The site on this Rrf2 family transcriptional regulator posed a problem of mixed chemistry: arginines, acidic residues and exposed nonpolar groups lay close together across helices and loops. A binder had to cover the nonpolar surface while accommodating both signs of charge. All structures and binding outcomes here came from computation, and none was measured.

Target sequence: MLTKKGKYGLKALVDLAQLGPGETAFISEIALRNNIPKKFLDTILLELRNGGILRSKKGPGGGYSLSHPASEIRIGHAIRLLDGPLAPIRCASRTAFEACDDCADPVNCQVRRSMTQVRDAIAAILDNMTLEQFVATPSLNELTQDEQQEKRATA

Starting 88-residue minibinder: DRSPWDMSKSDMKYLRKRVSAFSKELESLIKEAKGNKKLQSSLKIVLSEAESEFKKIEKQGGKYKPLSEALDDLKTFEILKKAALKVQ

Modelled complex:
């Protein structure tokens, strides 16, 4: 399931996806804009870089940027890098299965089988969702602008 | 759109080989479990879940999932197979 770490990671990715060509952002800038504790964000950005989603540059003009276009980055992949499996319970994980301490028969467990279906539905959505699509989700500001344009058109 | 983490044609070929070997082993174990209805049923559940998952991967042509994650899926089904055998 998505933790606070995964949430902050997605917010950082949205921020970095909005950079112009050749631009980078320092961790302090990302942290300030998104109200994320800087020390926590440090871990997040490092993990995303180690996973190949971000690159970093040292020295003047340094900072973080996406290593690939936002259209090539999958939200499900980013969440797995930060939070691990998408499963609501460890025994429903496809990639990191772990039986419960008290599980006698995981194959026939109704909880595992049902939660695996939940996991599969989540994965189908998130593995088909690019960062580009994620960024394009309408915001309150965009909805308000649409309402203002509709009022002008009817006036 | 393609992702740099999508499986290549050679990745898909390798995955198909690994999945086919798993399915054949499971089918053999199901045959050998004739007379043990609980074990046979458990092994059929594992086979059905594996076939469902890898059929989805095949339909998508390896999009949206790297080979490493697909192999991890296969490891999960190996663990479930072993759990079914251990309980019986």
């Amino acid at each position: 399931m998505l933790t606070k770490k995964g949430k902050y990671g997605l917010k950082a990715l949205v921020d970095l996806a909005q950079l112009g060509p050749g631009e980078t952002a320092f961790i302090s800038e990302i942290a300030l804009r998104n109200n994320i504790p800087k020390k926590f964000l440090d871990t997040i950005l490092l993990e995303l870089r180690n996973g190949g989603i971000l690159r970093s540059k040292k020295g003047p003009g340094g900072g973080y940027s996406l290593s690939h276009p936002a259209s090539e980055i999958r939200i499900g992949h980013a969440i797995r890098l930060l939070d691990g499996p998408l499963a609501p319970i460890r025994c429903a994980s496809r990639t990191a299965f772990e039986a419960c301490d008290d599980c006698a028969d995981p194959v026939n467990c109704q909880v595992r089988r049902s939660m695996t279906q939940v996991r599969d539905a989540i994965a189908a959505i998130l593995d088909n969702m690019t960062l580009e699509q994620f960024v394009a989700t309408p915001s309150l500001n965009e909805l308000t602008q649409d309402e203002q344009q509709e009022k002008r058109a009817t006036a | 759109d393609r992702s740099p983490w999508d499986m290549s044609k050679s990745d898909m070929k390798y995955l198909r080989k690994r999945v086919s070997a798993f399915s054949k082993e499971l089918e053999s174990l199901i045959k050998e479990a004739k007379g043990n209805k609980k074990l046979q049923s458990s092994l059929k559940i594992v086979l059905s879940e594996a076939e469902s998952e890898f059929k989805k991967i095949e339909k998508q042509g390896g999009k949206y999932k790297p080979l490493s994650e697909a192999l991890d899926d296969l490891k999960t089904f190996e663990i479930l197979k072993k759990a079914a055998l251990k309980v019986q």

Each variant was made from the template, the best design up to that point, and compared with it. Substitutions refer to the binder, and their contact partners belong to the target.

## Variant 1

W5G/K17E/L80F altered two nonpolar contacts. In the N-terminal loop, W5 had packed against target G52, I53, H68, I73 and H77, also hydrogen-bonding to H77. L80 in helix 3 had touched target F97, V107 and R112, while K17 had no lasting partner. The result was a predicted loss, with no reliable binding geometry. Removing the indole or crowding position 80 could each explain it.

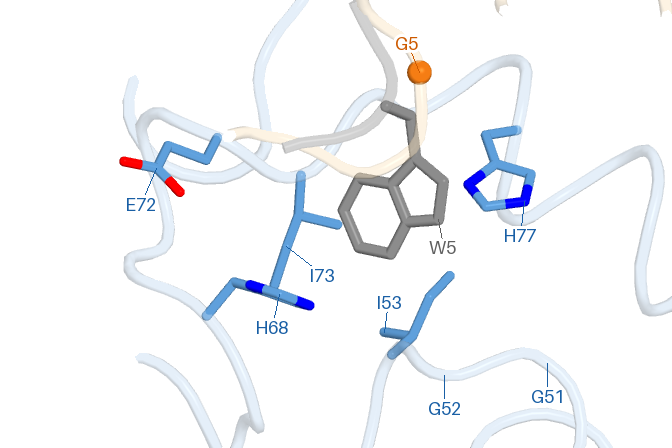
W5G near target I53, H68 and H77, with the old side chain gray, the new residue orange and the target blue. Only one of the repeated predictions is pictured each time, with dashes for its possible hydrogen bonds; the text goes by what most predictions agree on, which may be fewer bonds.

## Variant 2

Q60A/K81M replaced a helix 2 glutamine that grazed target N128 and a helix 3 lysine without a steady partner. The pair was predicted to be neutral. Neither new residue engaged the target, suggesting that both positions were peripheral.

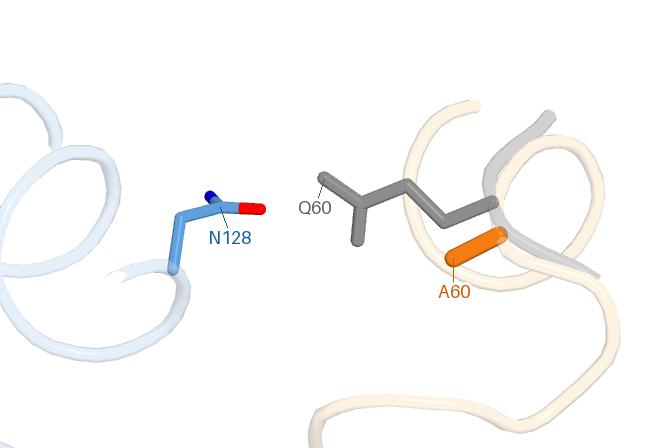
Q60A beside target N128.

## Variant 3

T76K/F77W/A83W enlarged three helix 3 residues. T76 had hydrogen-bonded to the backbone of target R94 and packed on R94 and F97; F77 had touched R94, and A83 touched P106. Predicted binding was essentially unchanged. K76 bonded to the target S93 backbone but approached R94 and R112, W77 only brushed R94, and W83 additionally reached A99. Extra packing may have offset charge repulsion and the lost salt bridge between binder E49 and R94.

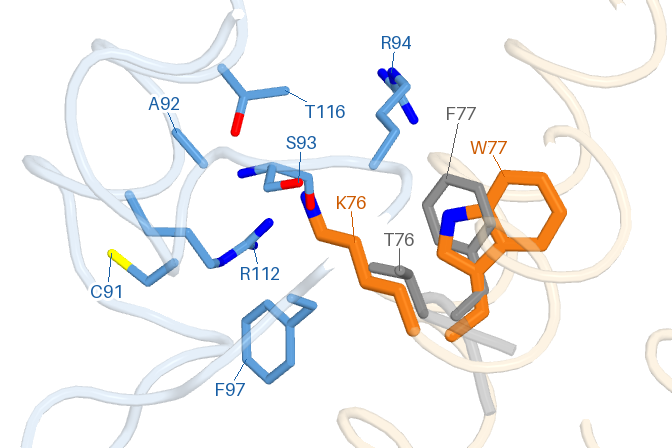
T76K/F77W near target S93, R94, F97 and R112.

## Variant 4

E49N/E69I/D72I/L80F removed three acids and enlarged L80. E49 in helix 2 had formed salt bridges with target R94 and R112; in helix 3, E69 had paired with R80 and D72 had rested on T95. A large predicted loss followed, and the binder could not be placed confidently. Weaker attraction to the arginines was a plausible cause, although L80F also recurred.

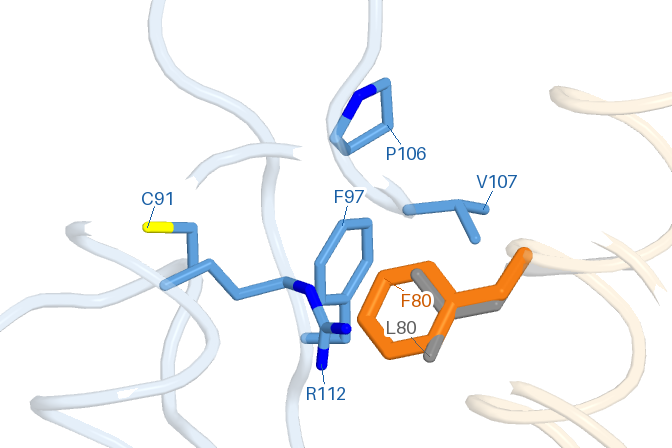
L80F, overlaid on the template's pose, near target F97, V107 and R112.

## Variant 5

P4Y/D73E/T76Y/F77Y changed the loop proline lying against target H68 and E72, plus three residues around R94, of which D73 only skimmed R94 and T95. The combination was predicted to be neutral. Y4, Y76 and Y77 hydrogen-bonded to target H77, R112 and R94, respectively, and E73 packed on R94. However, binder W5 lost target G52, I53 and H68, possibly cancelling these additions.

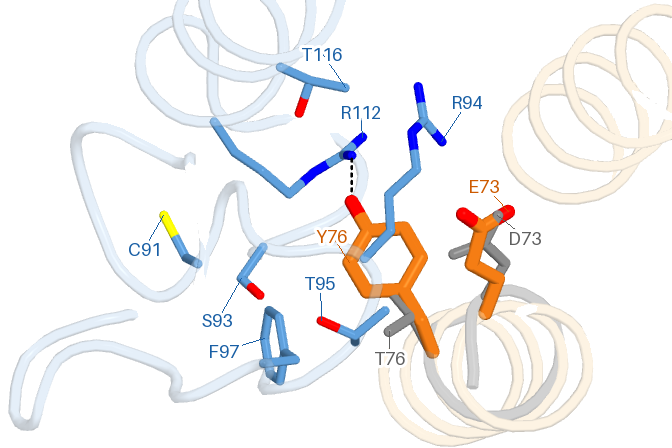
T76Y/D73E near target S93, R94, F97 and R112.

## Variant 6

W5F/Q60N/E69Y/V87A altered the loop tryptophan, the peripheral glutamine, the acid paired with target R80, and a helix 3 valine touching D105. No appreciable change was predicted. F5 kept most of the tryptophan's packing without its hydrogen bond, suggesting that aromatic bulk mattered more. Y69 packed on target R80 and bonded to H77, N60 still grazed N128, and A87 lost contact.

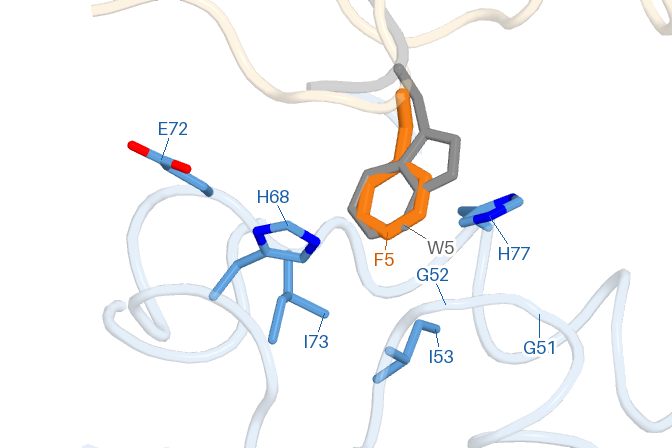
W5F near target G52, I53, H68 and H77.

## Variant 7

E49K/E69M/A84H replaced both acids that bridged to target R94, R112 and R80, along with a helix 3 alanine at the edge of V107. It was predicted to be strongly deleterious. No dependable pose emerged, plausibly because K49 put positive charge among arginines.

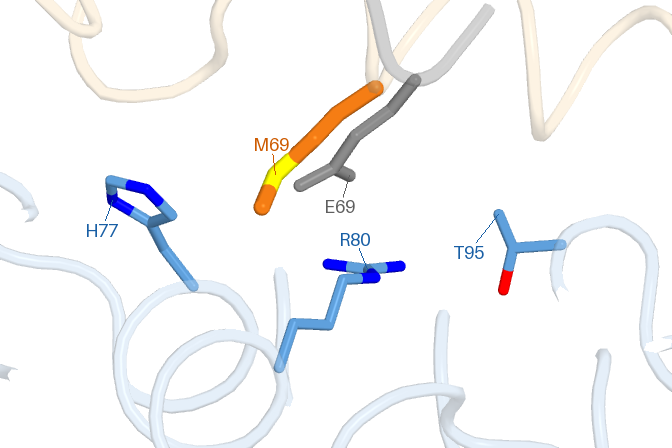
E69M near target H77, R80 and T95.

## Variant 8

R2N/F77E changed a loop arginine that brushed target E72 and the phenylalanine lying on R94. The predicted loss was large, leaving the binding mode unresolved. Although glutamate might have paired with R94, the aromatic ring may have supported the binder's own packing; the contacts alone did not explain the result.

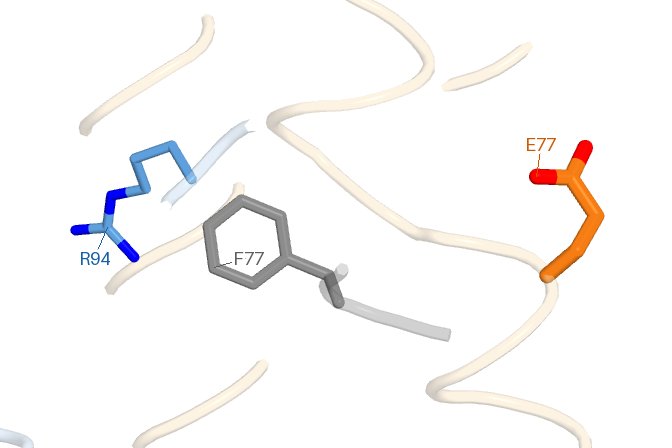
F77E, overlaid on the template's pose, beside target R94.

## Variant 9

D6E/D72E/F77W lengthened a loop acid grazing target R74 and the acid against T95, and enlarged the ring on R94. Though conservative, the set was predicted to be deleterious and gave no trustworthy pose. Because F77W had been tolerated in variant 3, suspicion fell on the longer acids, but neither was isolated.

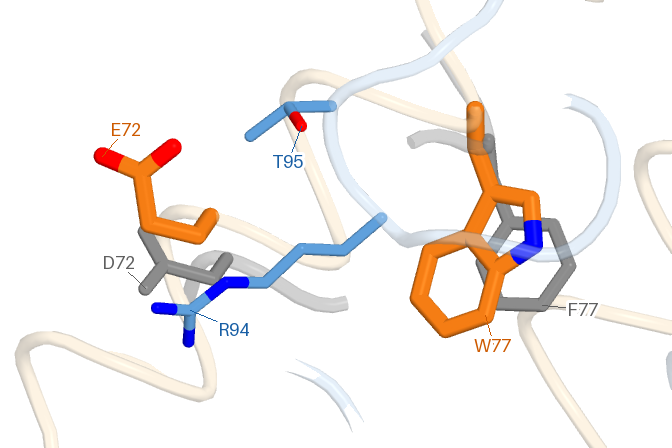
D72E/F77W near target R94 and T95.

## Variant 10

S3V/K38M/E49K/I79A affected both ends of the interface. S3 had hydrogen-bonded to the backbone of target E72, K38 had grazed D105, E49 had bridged R94 and R112, and I79 had packed on F97. Again there was a large predicted loss and no settled pose. Charge reversal at position 49 was the recurring suspect, perhaps compounded by losing the serine hydroxyl and isoleucine packing.

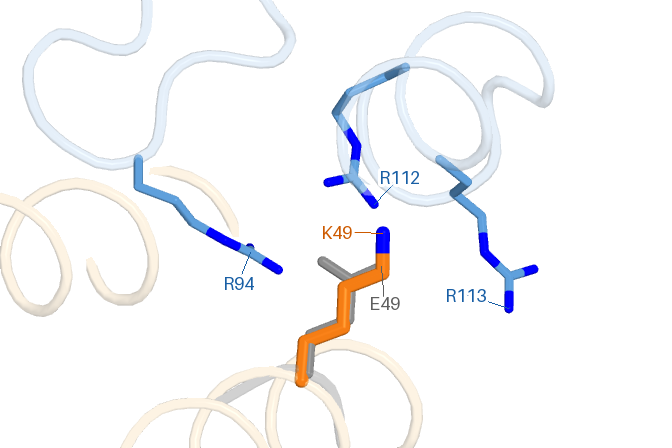
E49K, overlaid on the template's pose, near target R94, R112 and R113.

## Variant 11

E53R/D73T replaced a helix 2 glutamate close to the like-charged target D120 and the aspartate skimming R94 and T95. This produced a predicted gain and became the template. R53 and T73 both packed on target R94, and binder K65 paired with D127, while binder E49 and F77 lost their R94 contacts. Relieved repulsion from D120 and new packing may have outweighed placing R53 near target R94 and R119.

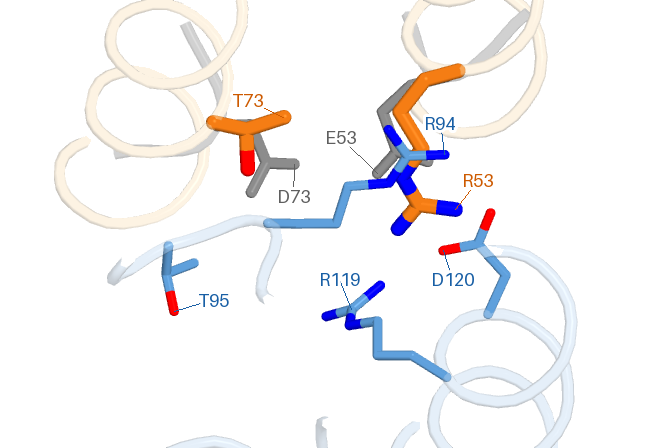
E53R/D73T near target R94, R119 and D120.

## Variant 12

In E49D/E69Y/T73E, the outgoing E49 had bridged target R112 and R113, E69 had touched T95, and T73 had packed on R94. The variant was predicted to be beneficial, and all three substitutions were carried forward. D49 kept only the R113 bridge, Y69 lay against target R80, and E73 packed on R94; the K65 bridge disappeared. Aromatic packing and extra negative charge near R94 may have helped, although E69Y had earlier appeared in a neutral combination.

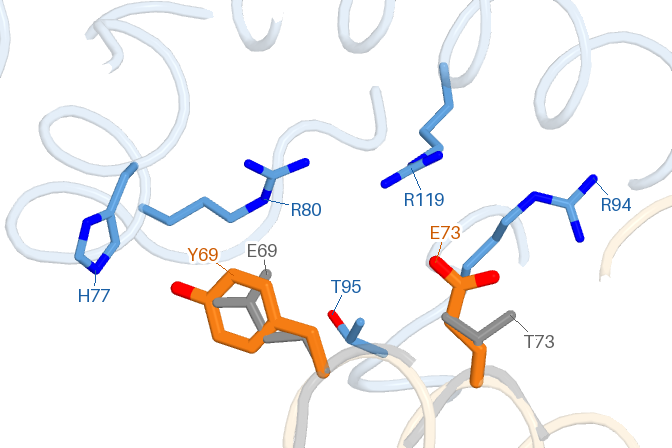
E69Y/T73E near target R80, R94 and T95.

## Variant 13

D49E/R53E/Y69E/I79K restored three starting glutamates at positions contacting target R113, R94 and R80, and replaced the isoleucine on F97. The outcome was a predicted loss. Each glutamate formed at least one salt bridge, and K79 bonded to the F97 backbone. However, E53 approached target D120, E69 approached D127, and binder L80 lost P106. Repulsion and poorer nonpolar packing apparently outweighed the added bridges.

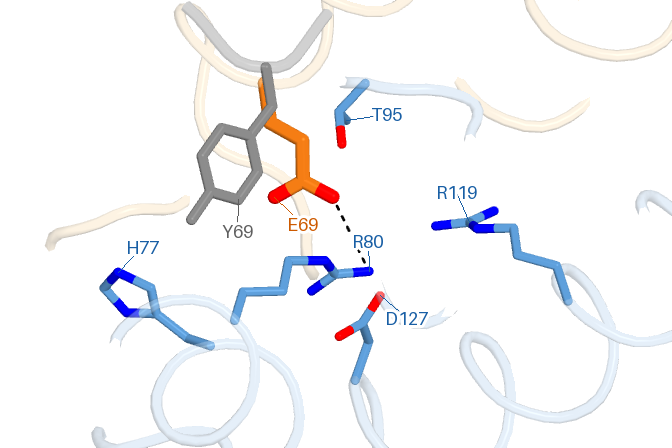
Y69E near target R80, T95 and D127.

## Variant 14

D1S/I45T/A83S/V87Y changed the first residue, whose backbone bonded to target R74, and residues touching V107 (I45, helix 2) and P106 (A83). V87 had no steady partner in this template. A predicted gain made this the new template. S1, T45 and S83 preserved their contacts, while Y87 packed against and hydrogen-bonded to target D105. That addition was the likeliest contributor, though it was not tested alone.

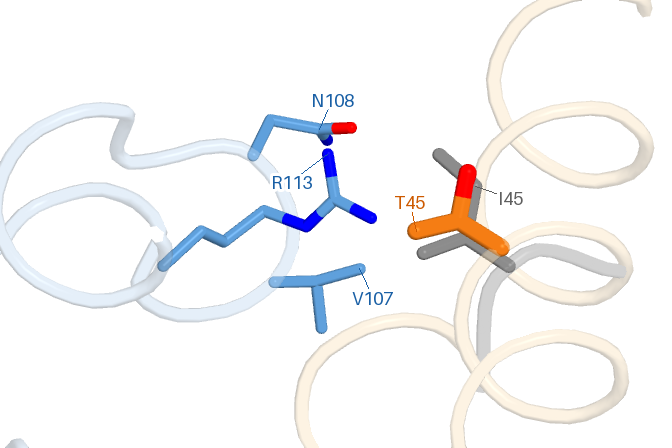
I45T near target V107, N108 and R113.

## Variant 15

S1D/W5N/T45S/R53S altered the residue bonded to target R74, the tryptophan against I53, H68 and H77, and the residues packed on V107 and R94. It was predicted to be strongly deleterious. D1 kept its backbone bond and S45 bonded to target R113, but N5 disengaged and S53 barely reached R94. Binder D49 and Y87 also lost their partners. Removal of the aromatic anchor probably contributed, consistent with variant 1.

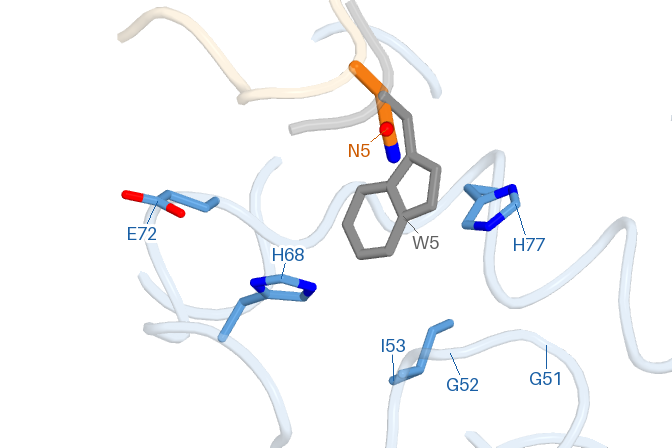
W5N near target G52, I53, H68 and H77.

## Variant 16

R53E/E73S/L80Q/Y87A replaced two residues on target R94, the leucine among F97, P106, V107 and R112, and the tyrosine bonded to D105. A large predicted loss resulted. E53 bridged to R94 but again neared D120, and S73 bonded to the R94 backbone. Q80 only grazed its neighbours and A87 made no stable contact, suggesting that polar bonds could not replace the lost packing.

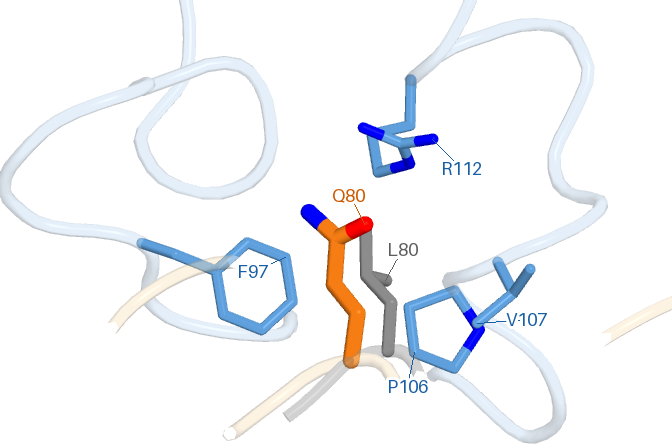
L80Q near target F97, P106, V107 and R112.

## Final design and site preferences

Variant 14 was the best overall, a large predicted gain over the start, with a confidently modelled interface. Its net substitutions were D1S/I45T/E49D/E53R/E69Y/D73E/A83S/V87Y.

Final sequence: SRSPWDMSKSDMKYLRKRVSAFSKELESLIKEAKGNKKLQSSLKTVLSDAESRFKKIEKQGGKYKPLSYALDELKTFEILKKSALKYQ

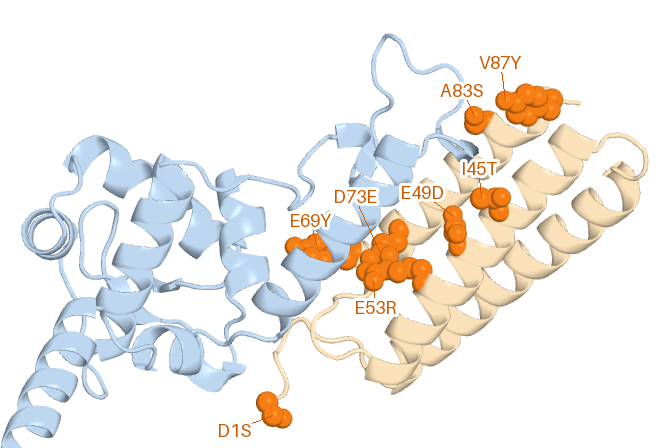
The final complex, with the target pale blue, the binder pale orange and substituted side chains as orange spheres.

Although no substitution was tested singly, the predictions favored two nonpolar anchors: an aromatic residue at binder position 5 against target I53, H68 and H77, and leucine at 80 against F97, P106, V107 and R112, supported by I79. They also favored an acid at 49 facing target R112 or R113, arginine at 53 and glutamate at 73 packed on R94, and tyrosines at 69 and 87 reaching R80 and D105. Binder positions 60 and 81 appeared permissive.

Substitutions to avoid, judging from the predicted losses, were glycine or asparagine at 5, phenylalanine or glutamine at 80, removal of the charge at 49, glutamate at 77, and a return to glutamate at 53, near target D120. Replacing binder D72 also warranted caution. Overall, the predictions favored close packing and selectively placed acids over simply adding salt bridges.